Reading the interface between an antibody and a bacterial plasmid stabilization protein

A phenylalanine on one of the target's helices sat at the centre of the binding site, surrounded by heavy- and light-chain loops. The target was a bacterial plasmid stabilization protein, and the binder was an antibody Fv. All structures and outcomes here are model predictions, so experiments might show different effects on binding.

Target sequence: MNWQVRYTKTFYKELAKIPEKVRQQIEEFAFGYTTKENPFGAGKVEKLKGYDDFYKVRFGSYRLGLRIDQENQVIEFRRVRHRQDIYRKFP

Starting antibody: VH: QVQLVQSGAEVKKPGASVKVSCKAFGYIFDDDTMHWVRQAPGQGLEWVGWIVLHYGFTNYAQKFQGRVTMTRDTSISTAYMELSRLRSDDTAVYYCARADILTRLFDIWGQGTMVTVSS VL: DIQMTQSPSSVSASVGDRVTIACRASESINNLLNWYQQRPGKAPQLLIYAASNLQSGVPSRFSGSGSGTDFTLTINSLQPEDFATYYCQQALIISPTFGGGTKLEIK

Modelled complex:
């Protein structure tokens, strides 16, 4: 099964500011071919409490914010910020 | 169909910089990347890095970190690769090649730009 | 990094021959391997993607197989235009790597 993968402008902007070690880990998840096949396969995607379509992934002190539409098989990379800051604007 | 046309051959002295252009003719999707791949005379293919054409996000091979800058001008559908502090072992043909960000399948290649670095 | 090793580095063959070229990855890349043909003085061209899928316009005498770490490109009934250098490329991780190439020469 192939998921439709989308990336927001904000995600790219924030990713470029992430320290190199952590950024490389996030990049392999975000741009890896396995994400297109099954974003849940690594078992690291966590649902946000109180929201139906919003998820997070932990990378050290950083959090990746996702919108996942399982019905239409769409995954959207929306934000990536330090854990202290991510929830100000995500969802 | 997408076609990639690169700038002409360059001759540079050690220590100089070179900027190679790659103009795309045809439609470019939001998730398209432009890769730069070089080939020294008689040698194989070596990946330099990529840029997301619509958003400008870049990823460089570790060997080139600090010496390469990739940019683009979306108004003229053109990607650029600038390599600084040139040395003789940077002599190569530099190709641009398009790929989807998720597949890294290089389905369209430019014709190549010869860069010669000699004293 | 994932290293790609091609063998042989060169092969001499005649028109009509069957040629097999090998590519080995340093770790499993599933089926995410692409093959390119580069004729002398030309840019590389995509032949095969995802191990076994022929790119549009590629003659059926080309075939690819393999999964995991071991892959092959086969050319049946070699034609004069097939004398070129062939490269494999892994597409699993975001930093693509190429094999060292296999030069196919006319005997």
């Amino acid at each position: 099964m192939n998921w439709q993968v989308r990336y927001t402008k904000t995600f790219y902007k924030e990713l470029a500011k992430i320290p190199e070690k952590v950024r490389q880990q996030i990049e392999e998840f975000a741009f890896g071919y396995t994400t297109k096949e099954n974003p849940f396969g690594a078992g690291k995607v966590e649902k946000l409490k109180g929201y139906d379509d919003f998820y997070k992934v932990r990378f050290g002190s950083y959090r990746l914010g996702l919108r996942i539409d399982q019905e239409n098989q769409v995954i959207e990379f929306r934000r990536v910020r330090h854990r202290q800051d991510i929830y100000r604007k995500f969802p | 169909q997408v076609q990639l046309v690169q700038s002409g051959a360059e001759v540079k002295k050690p220590g100089a910089s070179v900027k190679v252009s790659c103009k795309a003719f045809g439609y470019i999707f939001d998730d398209d990347t432009m890769h730069w791949v070089r080939q020294a005379p008689g040698q194989g293919l070596e990946w330099v890095g990529w840029i997301v054409l619509h958003y400008g996000f870049t990823n460089y091979a570790q060997k080139f970190q600090g010496r390469v800058t990739m940019t683009r001008d979306t108004s003229i559908s053109t990607a650029y690769m600038e390599l600084s502090r040139l040395r003789s072992d940077d002599t190569a043909v530099y190709y641009c090649a398009r790929a989807d960000i998720l597949t890294r399948l290089f389905d369209i290649w430019g014709q190549g730009t010869m860069v010669t670095v000699s004293s | 990094d994932i290293q790609m090793t091609q063998s042989p580095s060169s092969v001499s063959a005649s028109v009509g021959d069957r040629v097999t070229i090998a590519c080995r990855a340093s770790e499993s890349i599933n089926n995410l391997l692409n093959w390119y043909q580069q004729r002398p003085g030309k840019a590389p061209q995509l032949l095969i993607y995802a191990a076994s899928n022929l790119q549009s316009g590629v003659p059926s005498r080309f075939s690819g197989s393999g999964s995991g770490t071991d892959f092959t490109l086969t050319i049946n009934s070699l034609q004069p235009e097939d004398f070129a250098t062939y490269y494999c490329q892994q597409a699993l991780i975001i930093s693509p790597t190429f094999g060292g190439g296999t030069k196919l020469e006319i005997k």

Antibody residues carry the prefix H: for the heavy chain or L: for the light chain, numbered sequentially along each chain shown. Residues without a prefix belong to the target. Each variant was built on the best design so far, called the incumbent, and compared with it.

At the start, the central Phe31 lay against H:Trp50, H:Ile101, H:Leu102 and L:Ile94, while H:Arg104 hydrogen-bonded to its backbone. On one side, CDR-H2 covered a helix bearing Lys9, Tyr12, Leu15 and Ala16. The light chain also met Glu27, Glu28 and Tyr33.

With L:Leu32Arg + L:Ile94Val in place, the antibody was predicted to bind better. In CDR-L1, leucine had rested against Tyr33; arginine kept that contact and added a hydrogen bond, a pairing that suits tyrosine's mix of nonpolar and polar surface. In CDR-L3, the smaller valine still reached Glu27, Glu28 and Phe31. The new bond may have helped, but the mutations came together, so neither could claim the gain alone. Both were carried forward.

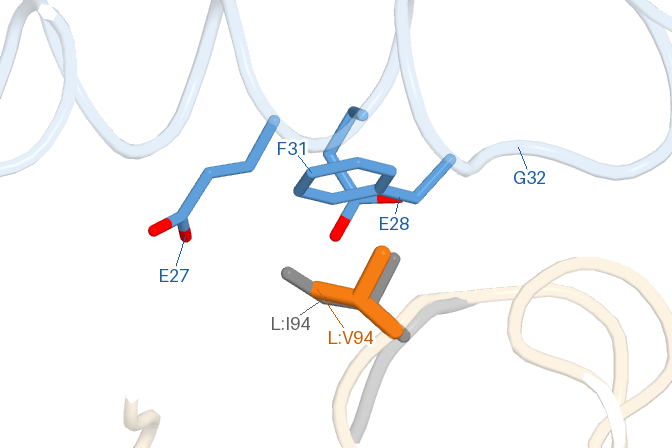
L:Ile94Val beside Glu27, Glu28, Phe31 and Gly32, with the old side chain in gray, the new one in orange and target residues in blue. These views use one predicted model apiece and draw its polar contacts as dashes; the text goes by what most predictions agree on, which may be fewer bonds.

Once H:Val52Leu + H:Tyr55Phe was introduced, the modelled antibody bound far more loosely. H:Val52 had touched Tyr12, and H:Tyr55 had lain against Lys9 and Tyr12. The variant could not be placed reliably on the target, so its contacts were unknown. Extra bulk at H:52, the missing hydroxyl at H:55, or both might have been responsible, conservative as the changes looked. The incumbent stayed.

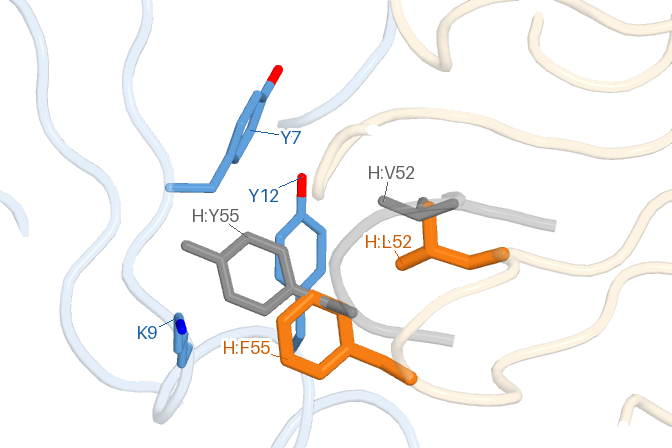
H:Val52Leu + H:Tyr55Phe with the target's Tyr7, Lys9 and Tyr12.

The predicted effect of H:Thr103Ser + L:Val94Ile was to reduce binding. H:Thr103, in CDR-H3, had only grazed Tyr33 and Lys36, and serine made no lasting contact. The restored isoleucine at L:94 met the same residues as valine. A preference for valine would fit both this result and the first, although the loss of threonine's methyl group could also have mattered. Neither mutation was kept.

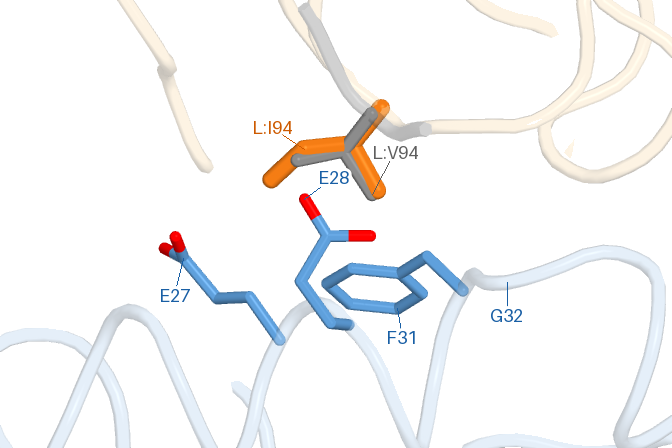
L:Val94Ile next to Glu27, Glu28, Phe31 and Gly32.

Against the incumbent, H:Leu102Gly lost on predicted affinity and was set aside. Leucine had nestled among Val5, Phe31 and Lys36, whereas glycine merely brushed Phe31, Tyr33 and Lys36. Removing the side chain probably uncovered nonpolar surface, which can include the carbon stem of a lysine. Glycine may also have made CDR-H3 more flexible and therefore costlier to hold in place.

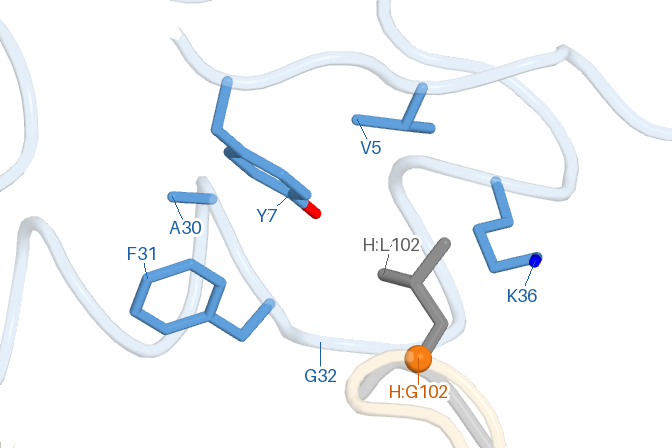
H:Leu102Gly among Val5, Tyr7, Phe31, Lys36 and neighbouring target residues.

In terms of computed binding, H:Thr103Asp left the antibody about on par with the incumbent. Threonine's glancing contacts with Tyr33 and Lys36 disappeared, and aspartate found no steady partner despite the nearby lysine. Elsewhere, H:Phe57 gained contact with Phe31, and L:Leu92 formed a backbone-to-backbone hydrogen bond with Tyr33. These shifts may have offset a small loss, or the threonine may have contributed little. With no advantage to the change, H:Thr103 remained.

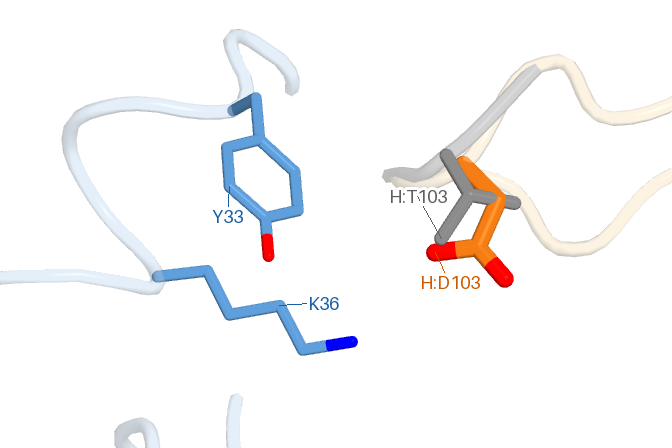
H:Thr103Asp near Tyr33 and Lys36.

With H:Phe57Trp + H:Thr58Glu in place, the antibody was expected to bind far worse. H:Phe57 had fitted against Tyr12, Leu15, Ala16 and Arg23, and the backbone of H:Thr58 had hydrogen-bonded to Arg23. No trustworthy arrangement emerged for the variant. Tryptophan's double ring may have been too large, but its effect could not be separated from that of the new negative charge. Both mutations were dropped.

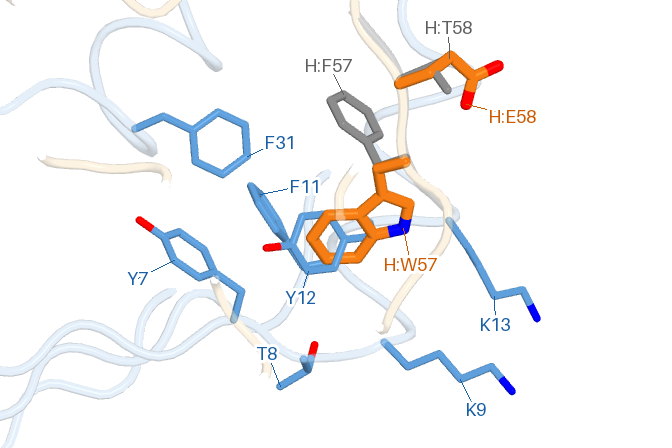
H:Phe57Trp + H:Thr58Glu laid onto the incumbent's pose, with target residues including Tyr7, Lys9, Tyr12 and Phe31.

When H:Phe57Met was made, the antibody bound much more loosely in the model, and the incumbent stood. Methionine still touched Tyr12, Leu15 and Ala16, and exchanged Arg23 for Phe31. The bond from H:Thr58 to Arg23 and the contact between H:Leu102 and Lys36 were also lost. A flexible chain can reach much the same neighbours as a flat, rigid ring without filling the space as well, which may explain why hydrophobicity was not enough.

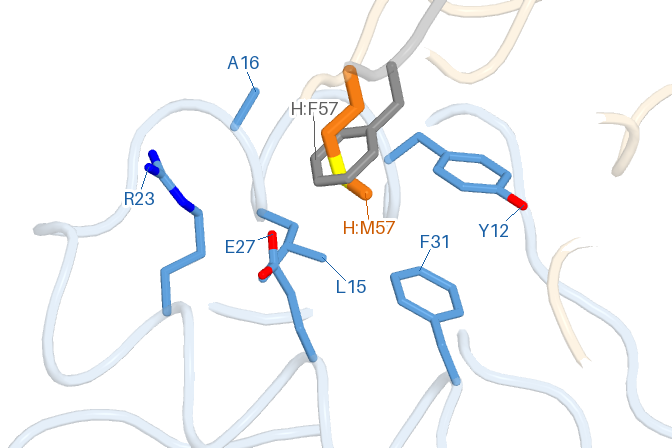
H:Phe57Met with Tyr12, Leu15, Ala16, Arg23, Glu27 and Phe31.

What H:Trp50His did to predicted binding was reduce it sharply. Tryptophan had pressed against Phe31, and the histidine variant yielded no dependable complex. Histidine is aromatic too, but it is smaller and more polar, so it probably offered the target's phenyl ring a poorer surface. Tryptophan was retained.

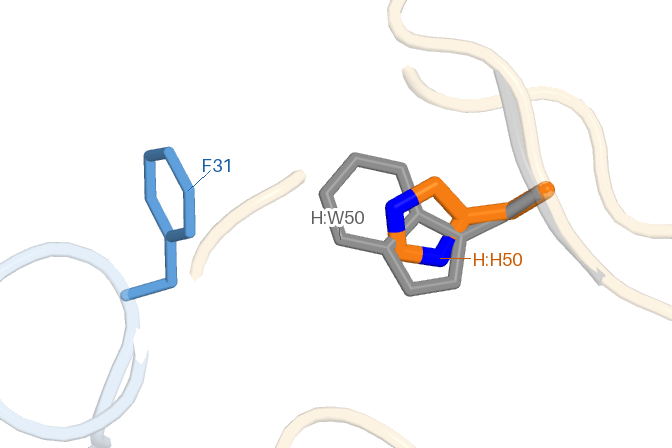
H:Trp50His superimposed on the incumbent's pose beside Phe31.

Compared with the incumbent, L:Val94His lost heavily on computed affinity and was discarded. Valine had sat against Glu27, Glu28 and Phe31; with histidine, the binding geometry was uncertain. Nearby glutamates might seem to invite a polar residue, yet this position appeared to suit a compact aliphatic group, perhaps because an imidazole ring fitted poorly next to Phe31.

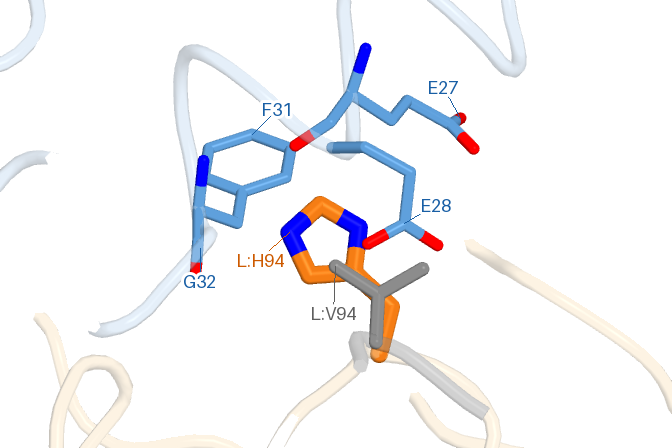
L:Val94His laid onto the incumbent's pose with Glu27, Glu28, Phe31 and Gly32.

As a binder, H:Phe57Ala was predicted to be far inferior to the incumbent and was not kept. The ring that had spanned Tyr12, Leu15, Ala16 and Arg23 was cut back to a methyl group, and the antibody no longer settled into a convincing position. Alanine presumably left a gap against the target's helices.

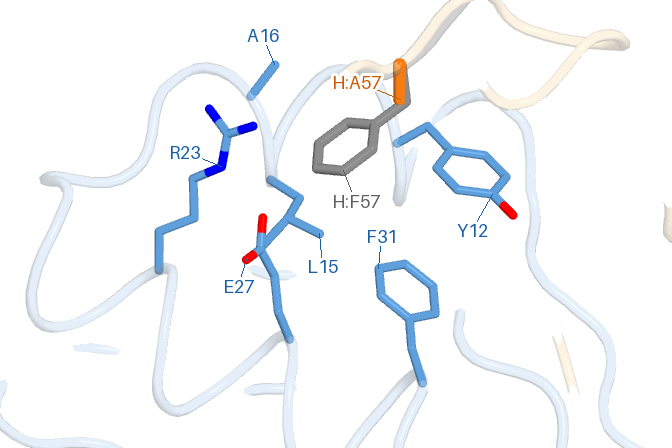
H:Phe57Ala overlaid on the incumbent's pose among Tyr12, Leu15, Ala16, Arg23, Glu27 and Phe31.

With L:Ile93Arg in place, predicted binding improved, and this variant became the incumbent. Isoleucine and arginine both lay against Glu28, and no salt bridge appeared, so the contacts alone did not explain the gain. One reasonable inference is that a positive charge suited the acidic surface around Glu27 and Glu28, while arginine's long stem preserved the packing.

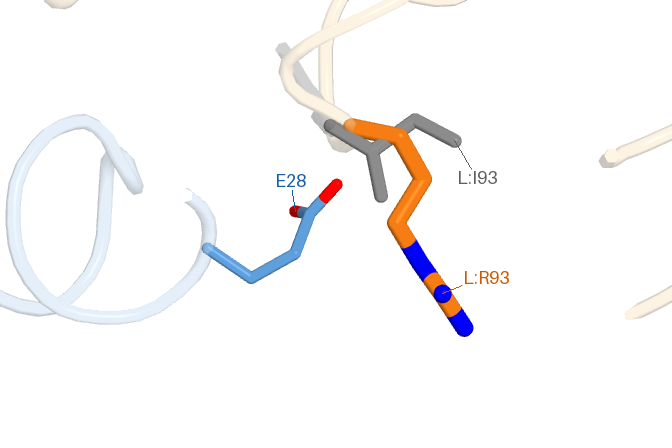
L:Ile93Arg beside the target's Glu28.

Once H:Phe57Tyr was introduced, the modelled antibody bound more tightly. Tyrosine kept the ring against Tyr12, Leu15 and Ala16, and in place of Arg23 it touched Glu27 and hydrogen-bonded to it. The gain came despite the loss of hydrogen bonds between H:Asp31 and Tyr12 and between H:Thr58 and Arg23, which suggested that losing the latter had not been methionine's main problem. Tyrosine probably preserved the aromatic fit while offering a hydroxyl to an acidic neighbour. It was carried forward.

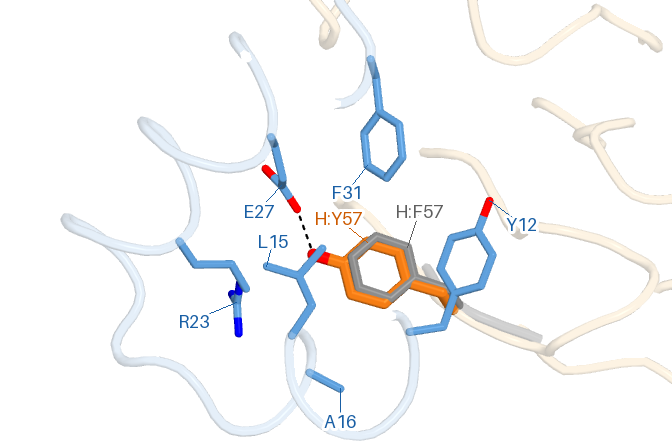
H:Phe57Tyr surrounded by Tyr12, Leu15, Ala16, Arg23, Glu27 and Phe31.

The computed effect of H:Trp50Ser was a large reduction in binding, and the incumbent was unchanged. Where tryptophan had covered part of Phe31, the short serine had no persistent contact with the target. Together with the histidine result, this pointed to a need for a broad nonpolar face at H:50.

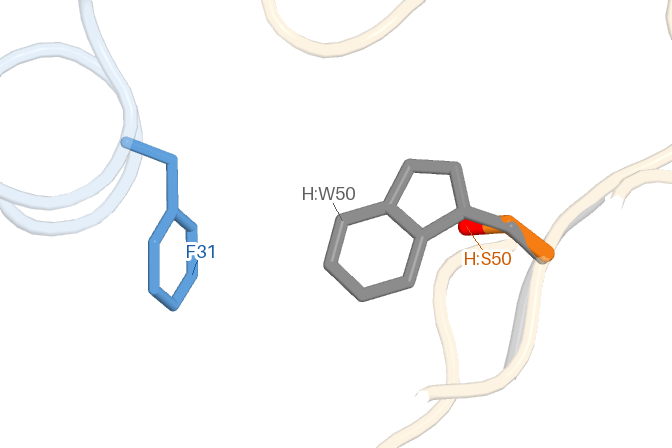
H:Trp50Ser next to the target's Phe31.

Against the incumbent, L:Ala91Leu lost by a wide margin on predicted affinity. Alanine had just skimmed Tyr33, yet the larger leucine made no stable target contact, and L:Val94 lost its contact with Glu27. The added bulk may have displaced CDR-L3, a reminder that a small residue does not always have spare room beside it. Alanine stayed.

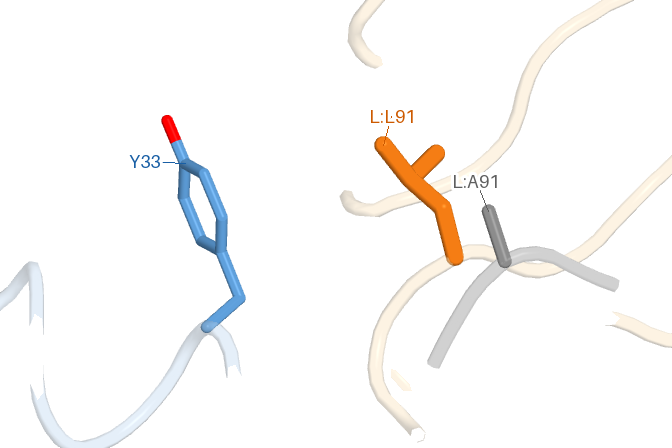
L:Ala91Leu with the target's Tyr33.

In terms of expected binding, H:Tyr57Ser fell far below the incumbent. Tyrosine had supplied both packing against Tyr12, Leu15, Ala16 and Glu27 and a hydrogen bond to that glutamate, while the serine variant had no well-defined binding mode. A hydroxyl apparently achieved little without the ring to fill the space and carry it toward Glu27. Tyrosine was retained.

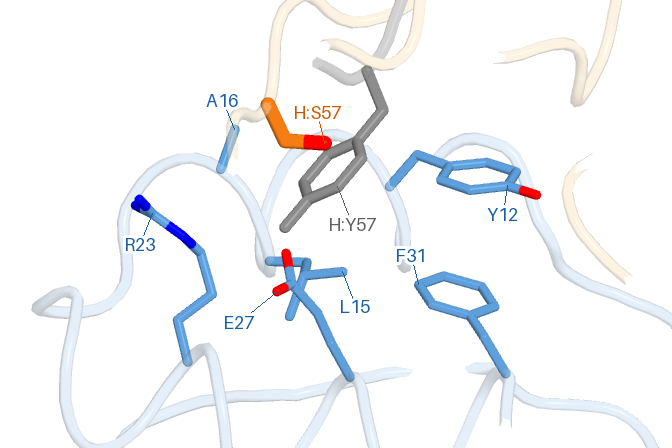
H:Tyr57Ser with Tyr12, Leu15, Ala16, Arg23, Glu27 and Phe31.

With H:Tyr55Asp in place, the antibody was predicted to bind far worse, and the mutation was rejected. Tyrosine had rested on Lys9 and Tyr12, but the variant's placement was too uncertain to assign contacts. Although aspartate could in principle pair with Lys9, this patch seemed to favor a large ring lying along the lysine and the target's own tyrosine.

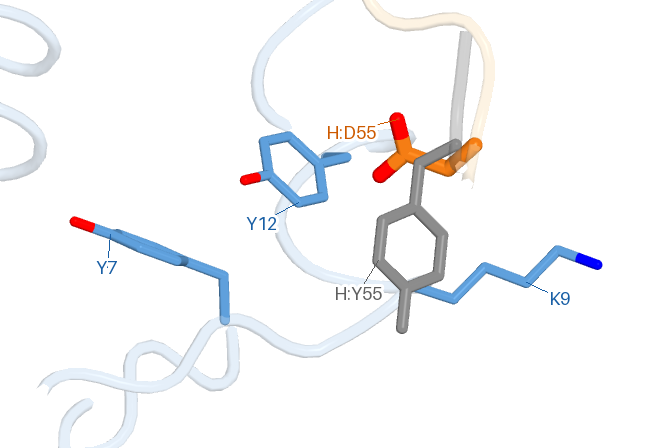
H:Tyr55Asp laid onto the incumbent's pose near Tyr7, Lys9 and Tyr12.

After the H:Arg104Tyr mutation, modelled binding was much looser. Both residues hydrogen-bonded to the backbone of Phe31, and the variant even gained a backbone hydrogen bond between L:Leu92 and Tyr33. The contacts therefore did not account for the loss. Arginine's charge or shape may have mattered in some other way, and it was kept.

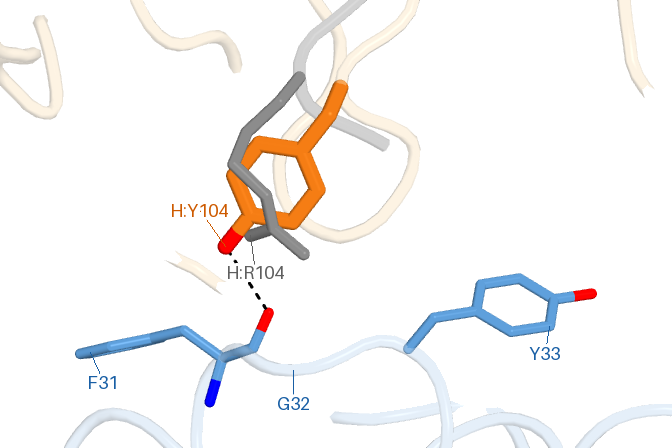
H:Arg104Tyr beside Phe31, Gly32 and Tyr33.

What H:Asp31Asn did to predicted binding was improve it. In the incumbent, this CDR-H1 aspartate had made only faint contact with Val5, Tyr7 and Tyr12. Asparagine hydrogen-bonded to the backbone of Val5 and leaned on Tyr7, and H:Ile101 also came into contact with Tyr7. Asparagine is nearly the same size as aspartate but is neutral and can donate hydrogen bonds, which probably suited the backbone of this target strand. The mutation was carried forward.

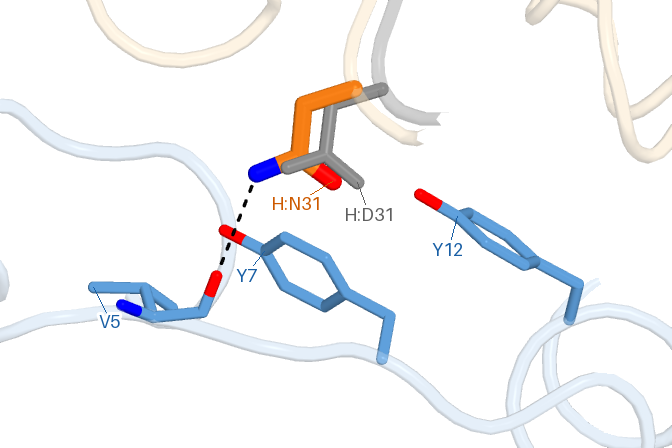
H:Asp31Asn with Val5, Tyr7 and Tyr12.

That variant was the best design overall and was predicted to bind far better than the start. It carried H:Asp31Asn + H:Phe57Tyr + L:Leu32Arg + L:Ile93Arg + L:Ile94Val. Its interface was modelled with confidence and also showed a salt bridge between L:Arg32 and Glu37, along with a backbone hydrogen bond from L:Val94 to Glu28.

Final antibody: VH: QVQLVQSGAEVKKPGASVKVSCKAFGYIFDNDTMHWVRQAPGQGLEWVGWIVLHYGYTNYAQKFQGRVTMTRDTSISTAYMELSRLRSDDTAVYYCARADILTRLFDIWGQGTMVTVSS VL: DIQMTQSPSSVSASVGDRVTIACRASESINNRLNWYQQRPGKAPQLLIYAASNLQSGVPSRFSGSGSGTDFTLTINSLQPEDFATYYCQQALRVSPTFGGGTKLEIK

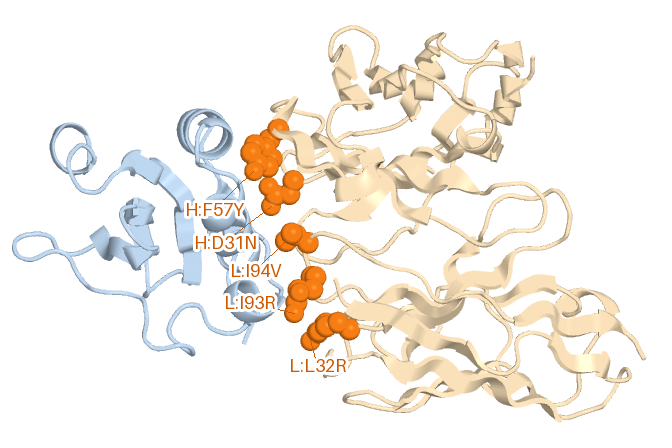
The whole final complex, with the target in pale blue, the antibody in pale orange and the side chains that differ from the start as orange spheres.

For this target, the predictions favored a nonpolar enclosure around Phe31: a broad tryptophan at H:50, a leucine at H:102 reaching toward Val5 and Lys36, and a compact aliphatic residue at L:94, with arginine at H:104 holding the Phe31 backbone. Along the Tyr12 helix they favored tyrosines at H:55 and H:57. A six-membered aromatic ring appeared central at H:57, and did best with a hydroxyl able to reach Glu27.

Around that core, the predictions favored polar groups matched to their neighbours: a neutral amide at H:31 for the Val5 backbone and arginine at L:93 beside Glu28. Arginine at L:32 complemented Tyr33 and Glu37, though it was never tested alone, and H:103 tolerated aspartate without benefit. The predictions argued against shrinking the large residues at H:50, H:55, H:57 and H:102, putting leucine at L:91 or histidine at L:94, and assuming that a replacement is harmless because it keeps the same contacts.